# Minibinder variants against a Gracilibacteria RecO protein

The target was the DNA replication/recombination mediator RecO N-terminal domain-containing protein from unclassified Candidatus Gracilibacteria.

Target sequence: MSVFKDKAIVLKVDKIAEKDLLYTIFSYDYGKLKVSKKFSKKEKNIDLGYIINFEIITKENVSIHKIKNVKIKSEFNLENKRTFSEINIFLEILSLIYKESVAGIQNKEIFHLVEEINKKENIDKTKLILAKLKAKAIFGILNTENSDLIISKILKFVFHNKITDIFKLKGITSELEEILEKL

Starting binder: MSERERLLRELEEIFPGHLWLRALIRAFIRSGGKIPREEFLRAMRRVIRDHYPSEEEFLMAIAERVYRVFA

Predicted complex (target, then binder):
Amino acid sequence: MSVFKDKAIVLKVDKIAEKDLLYTIFSYDYGKLKVSKKFSKKEKNIDLGYIINFEIITKENVSIHKIKNVKIKSEFNLENKRTFSEINIFLEILSLIYKESVAGIQNKEIFHLVEEINKKENIDKTKLILAKLKAKAIFGILNTENSDLIISKILKFVFHNKITDIFKLKGITSELEEILEKL
Amino acid sequence: MSERERLLRELEEIFPGHLWLRALIRAFIRSGGKIPREEFLRAMRRVIRDHYPSEEEFLMAIAERVYRVFA
């Protein structure tokens, strides 16, 4: 039995039994893992998109590891009266990470992407669309060729640049945003 | 009491543990119900299927009722 300290993004929350919650997390060190934690009415519940620090207890030949000493380090800010689109696009990013991540394979660029989304006080629909495109680029599923030359330039910029620079992009009109959202 | 008030009370009982569904529904209501029906239901179904799959039938029925009452 080994205990390790780690940090992760919460990707999925299920309830196995009255006292046990099952999570799928994206660990910084170990990639996508399934973990369990005992339910506690006295603690703030962790949820989708939270970045948590925790201790993981590993045992031989188990596919679901127990976690303890869970602390919330960041979360997507819902208190700013987020629009439906902003909430939905953030959840699309988490769903993409869940579906495209290979179990047990780390991806620090994806982890940094979510850290930056949670940090960004003025995150908006345009930035979330660009972040989703960056996630696709990191997973190798972004097509940067487009018949619209301006769209193609934006997609190539997203492909080649880190998220903090992508958040600085200006001049994305409503028409361009609508096209980018569908990609 | 009105149908809106009844539904809001039901939502409070259902959703202490469904942060993201509650957030989407509150954002829809805040918009004045101005999200197209197909867009709203597609987003809700994706979230429910991806994150609450064992409750899909029940939660989708709630989502359709939310749209009917608040759109």

All structures and effects on binding described here were predicted by a model, and none was measured in a laboratory.

## Helix 2 and the surface around target Phe84

With F28I/R30Y, the modelled interface deteriorated sharply from the start. Binder Tyr30 still touched target Lys81 but lacked arginine's hydrogen bond to the Arg82 backbone. Binder Ile28 lost phenylalanine's glancing contact with target Phe84, and binder Leu24 left target Asn88 and Leu91.

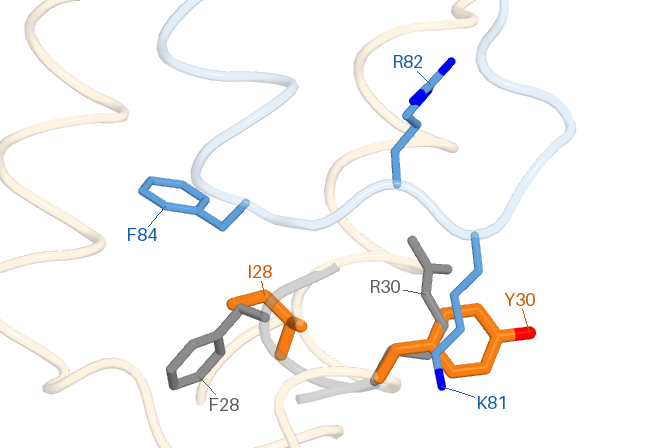
F28I/R30Y, with old side chains gray, new ones orange, and target Lys81, Arg82 and Phe84 blue. Dashes in these pictures mark polar contacts in a single prediction; the text goes by what most predictions agree on, which may be fewer bonds.

A23L/L24K/R30Y also caused a large deterioration. The binder could not be placed reliably, so its new contacts were unknown. Its Leu24 had nestled among target Phe84, Ile87, Asn88 and Leu91, a mostly nonpolar patch probably unsuited to lysine.

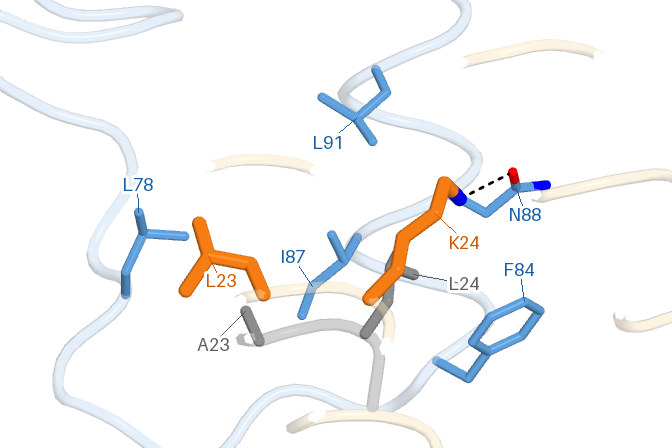
A23L/L24K with target Leu78, Phe84, Ile87 and Leu91.

The modelled interface deteriorated markedly with A27L/F28Y. Binder Leu27 kept alanine's contact with target Phe84 and exchanged Thr83 for Arg82 and Ile87, while binder Tyr28 found no lasting partner. The binder's Leu24 and Arg30 both lost contacts, suggesting that added bulk displaced helix 2.

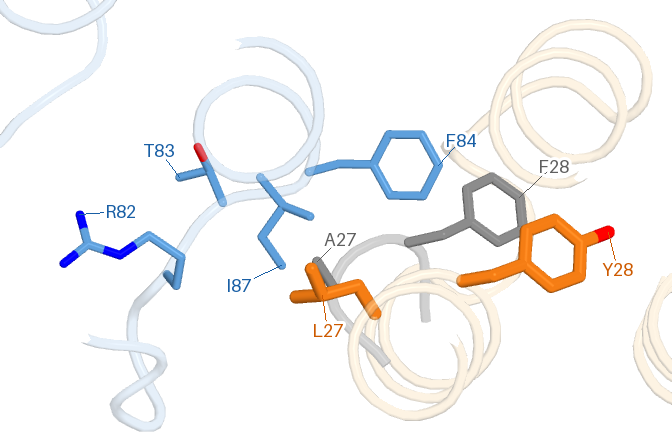
A27L/F28Y beside target Arg82, Thr83, Phe84 and Ile87.

G17T/I35V improved the modelled interface and became the current lead. Binder Val35 rested against target Phe84 as isoleucine had, and neither residue at binder position 17 held a stable contact. The contacts did not explain the gain.

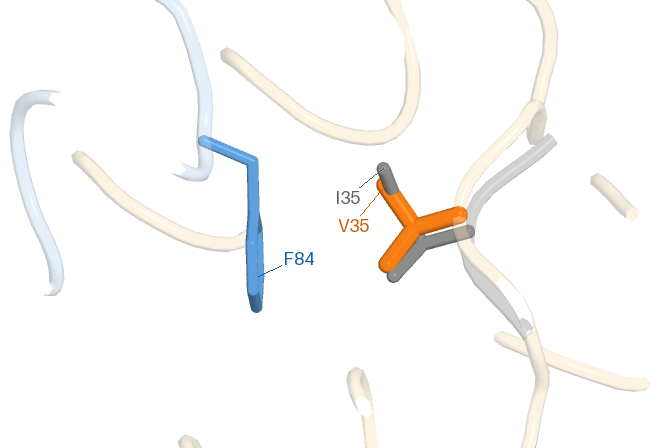
I35V beside target Phe84.

Under L24F/E39S/F40N, the modelled interface deteriorated greatly. Binder Phe24 kept leucine's partners, but Ser39 lost a faint contact with target Phe84. Binder Asn40 set a polar amide against that ring in place of an aromatic group, plausibly a poorer match, though the edits were not separated.

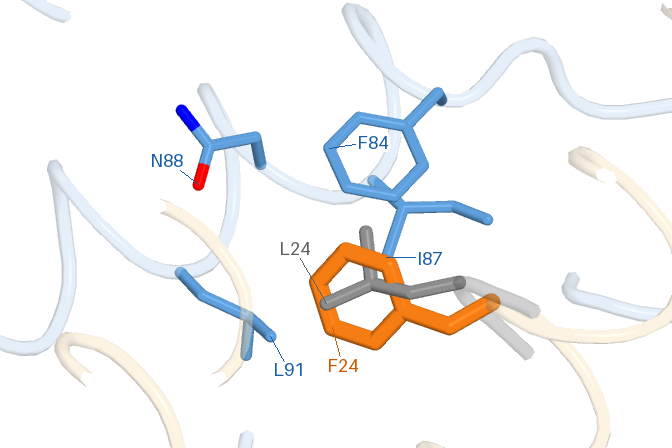
L24F among target Phe84, Ile87, Asn88 and Leu91.

## The patch around target Leu48 and its polar borders

The modelled interface improved with W20Y/P53E, and both edits were carried forward. Binder Tyr20 kept most of tryptophan's hydrophobic neighbours, while its hydrogen bond moved from the backbone of target Leu48 to that of Phe76. Binder Glu53 formed a salt bridge with target Lys12, where proline had made no lasting contact. Either edit could have helped.

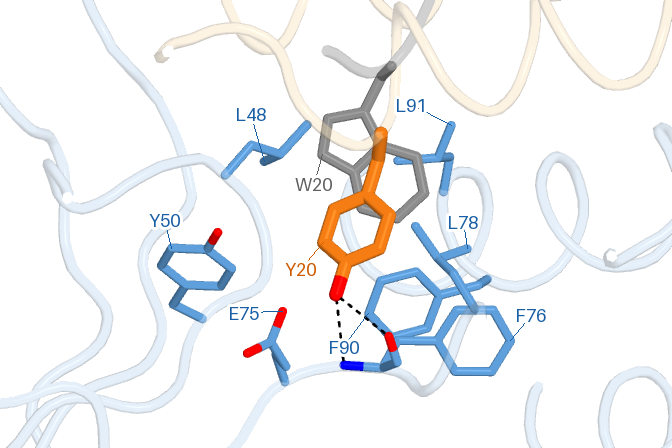
W20Y with target Leu48, Phe76, Leu78, Phe90 and Leu91.

L19M/A23V/E55F made the modelled interface deteriorate severely. The binder shifted, its Met19 meeting target Leu48 instead of Tyr50 and Leu78, and its Val23 meeting target Leu91 instead of Ile87. Backbone hydrogen bonds to target Asp47 disappeared, and uncharged binder Phe55 could not retain glutamate's salt bridge with target Lys15.

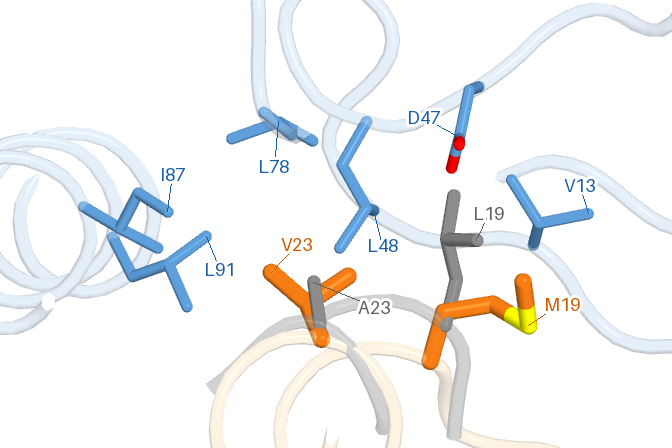
L19M/A23V near target Asp47, Leu48, Leu78 and Leu91, with the old binder overlaid on the new pose.

A steep deterioration followed L24A/R46K. The short binder Ala24 no longer reached target Asn88. Binder Arg46 had hydrogen-bonded to that asparagine and paired with target Glu92; lysine did neither and sat near target Lys99, where like charges may have repelled.

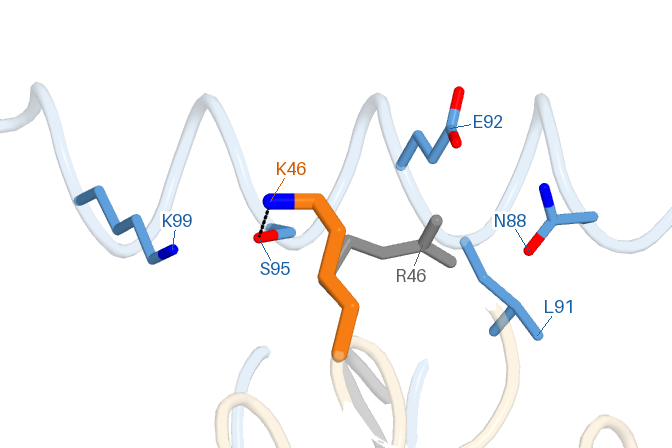
R46K with target Asn88, Glu92, Ser95 and Lys99.

With Y20F/L24E, the modelled interface deteriorated substantially. Binder Phe20 retained most of the ring's contacts but had no hydroxyl to bond with the backbone of target Phe76. Binder Glu24 lost target Asn88 and placed a charge against Phe84 and Ile87, probably at a desolvation cost.

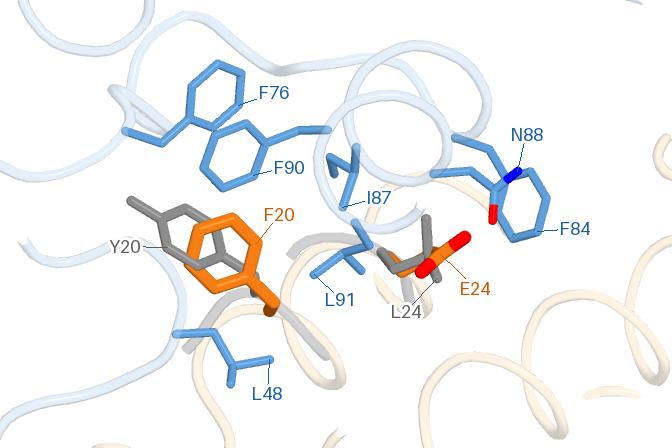
Y20F/L24E with target Leu48, Phe76, Phe84 and Ile87.

## The target's Leu11 strand and the helix bearing Ser95

P16E/E53P/S54E improved the modelled interface and gave the next current lead. Locally, contacts were lost: binder position 16 left target Phe39, position 53 left target Lys12, and position 54 left target Asp14 and Lys15. However, the binder settled differently, with its Leu19 against target Val13 and Leu48 and its Tyr20 hydrogen-bonded to the backbone of target Leu11. This repositioning may have outweighed the losses.

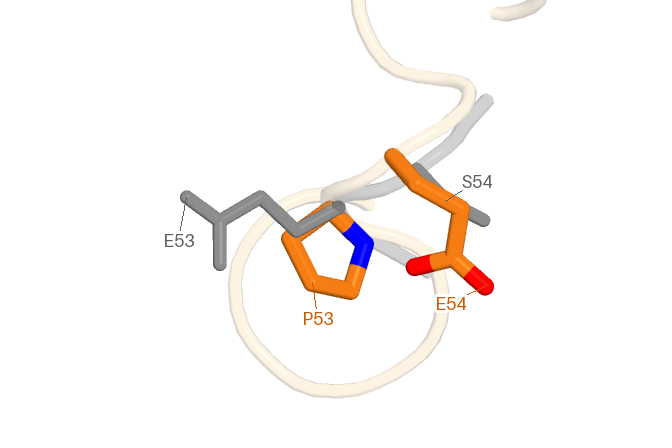
E53P/S54E, with the old binder overlaid on the new pose and no target residue near enough to draw.

The modelled interface deteriorated with Y20W/A43S. Binder Trp20 preserved the bond to target Leu11 but traded Lys12 for Ser95, and binder Tyr52 also lost that lysine. Binder Ser43 added a hydrogen bond to target Asn88, leaving the larger ring as the likelier cause.

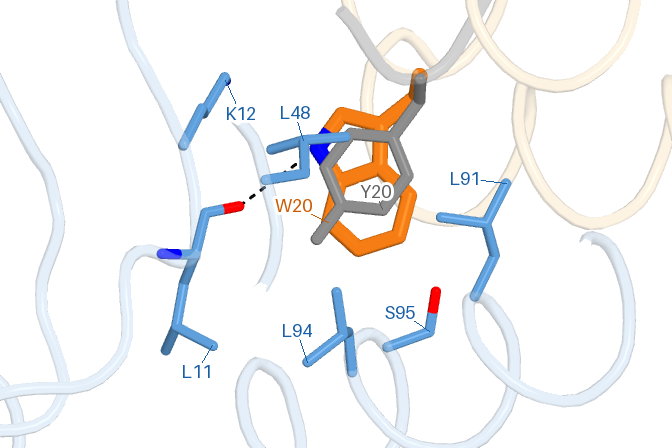
Y20W among target Leu11, Lys12, Leu48, Leu94 and Ser95.

R46F/D50Y brought a large deterioration. Binder Phe46 lay along the target helix without arginine's hydrogen bonds to Asn88 and Ser95. Binder Tyr50 gave up aspartate's salt bridge with target Lys99 and bonded to the Leu11 backbone. In the shifted pose, binder Tyr20 lost that same backbone partner, suggesting competition between the tyrosines.

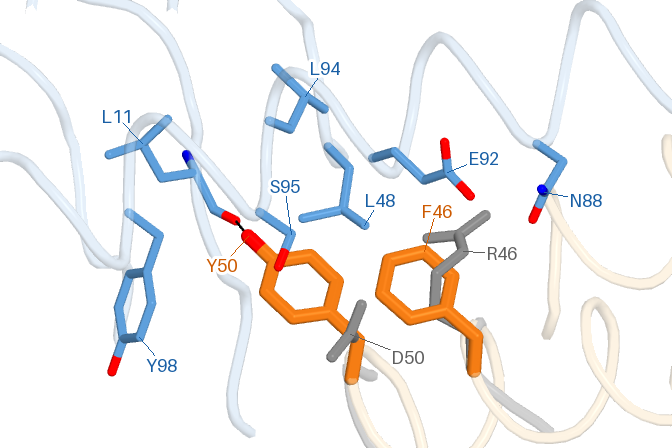
R46F/D50Y near target Leu11, Glu92, Ser95 and Tyr98, with the old binder overlaid on the new pose.

## Helix 3 and the start of helix 2

V35I/A43S left the modelled interface essentially unchanged, and the current lead stood. Both binder positions stayed against target Phe84, and Ser43 again bonded to target Asn88, without net benefit. This tolerance of serine pointed further to tryptophan as the liability in Y20W/A43S.

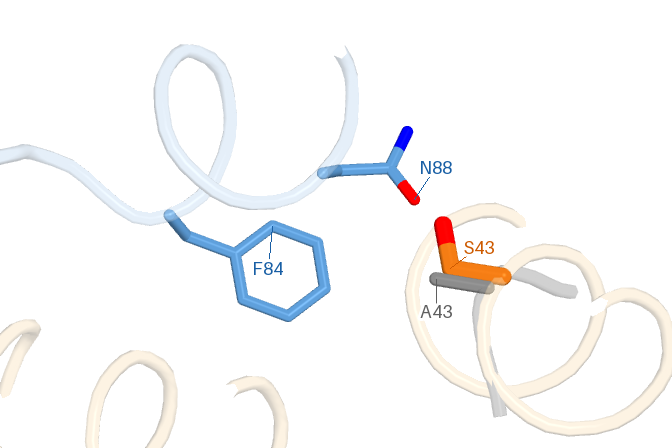
A43S beside target Phe84 and Asn88.

The modelled interface held level with L19Y/R46Y, which was not kept. Binder Tyr19 added target Asp47 to leucine's partners, while binder Tyr46 lost arginine's contacts. Either the effects offset each other, or arginine mattered less than its bonds implied.

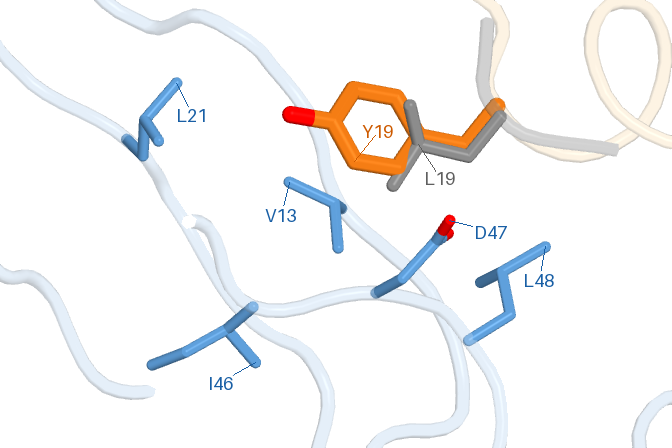
L19Y with target Val13, Asp47 and Leu48.

H18K/M44L made no appreciable difference to the modelled interface. Neither histidine nor lysine at binder position 18 engaged the target consistently, nor did binder Met44, and Leu44 only grazed target Phe84. Both positions appeared peripheral in this pose.

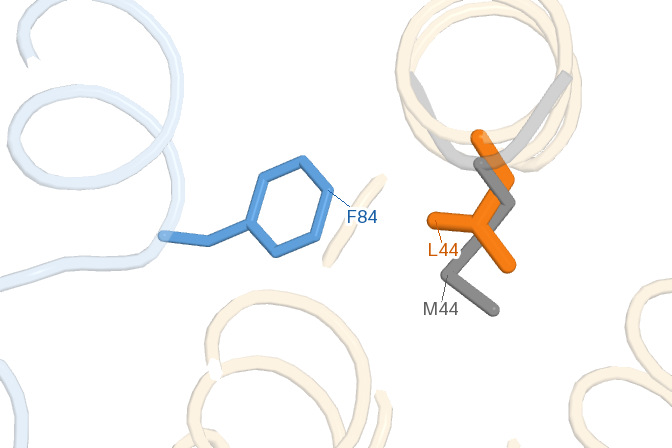
M44L near target Phe84.

## The whole interface

The best variant carried P16E/G17T/W20Y/I35V/S54E, with position 53 back at proline. Its modelled interface was greatly improved over the start and was predicted with confidence.

Final binder: MSERERLLRELEEIFETHLYLRALIRAFIRSGGKVPREEFLRAMRRVIRDHYPEEEEFLMAIAERVYRVFA

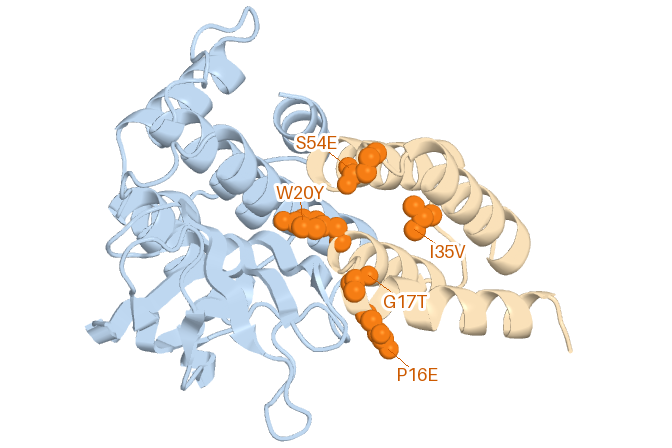
The final complex, with the target pale blue, the binder pale orange, and side chains differing from the start as orange spheres.

The predictions favored a binder covering two hydrophobic patches. At one, binder Tyr20 lay against target Leu48, Leu91 and Leu94 while bonding to the Leu11 backbone, with binder Leu19 alongside. At the other, binder Leu24, Ala27, Phe28, Val35, Phe40 and Ala43 surrounded target Phe84; isoleucine at 35 and serine at 43 were tolerated together.

Around these patches, the favored side chains were polar. Binder Arg30 bonded to the target's loop backbone, binder Arg22 and Arg26 paired with target Asp47 and Glu79, and binder Asp50 paired with target Lys99. Binder Arg46 and His51 bonded to target Ser95, although Arg46 was replaceable by tyrosine alongside L19Y.

The predictions disfavored variants that replaced binder Leu24 or Arg30, enlarged Ala23 or Ala27, made Phe40 polar, or put aromatic rings in place of Asp50 or Glu55. All of these changes came with other edits, so each caution remains an inference.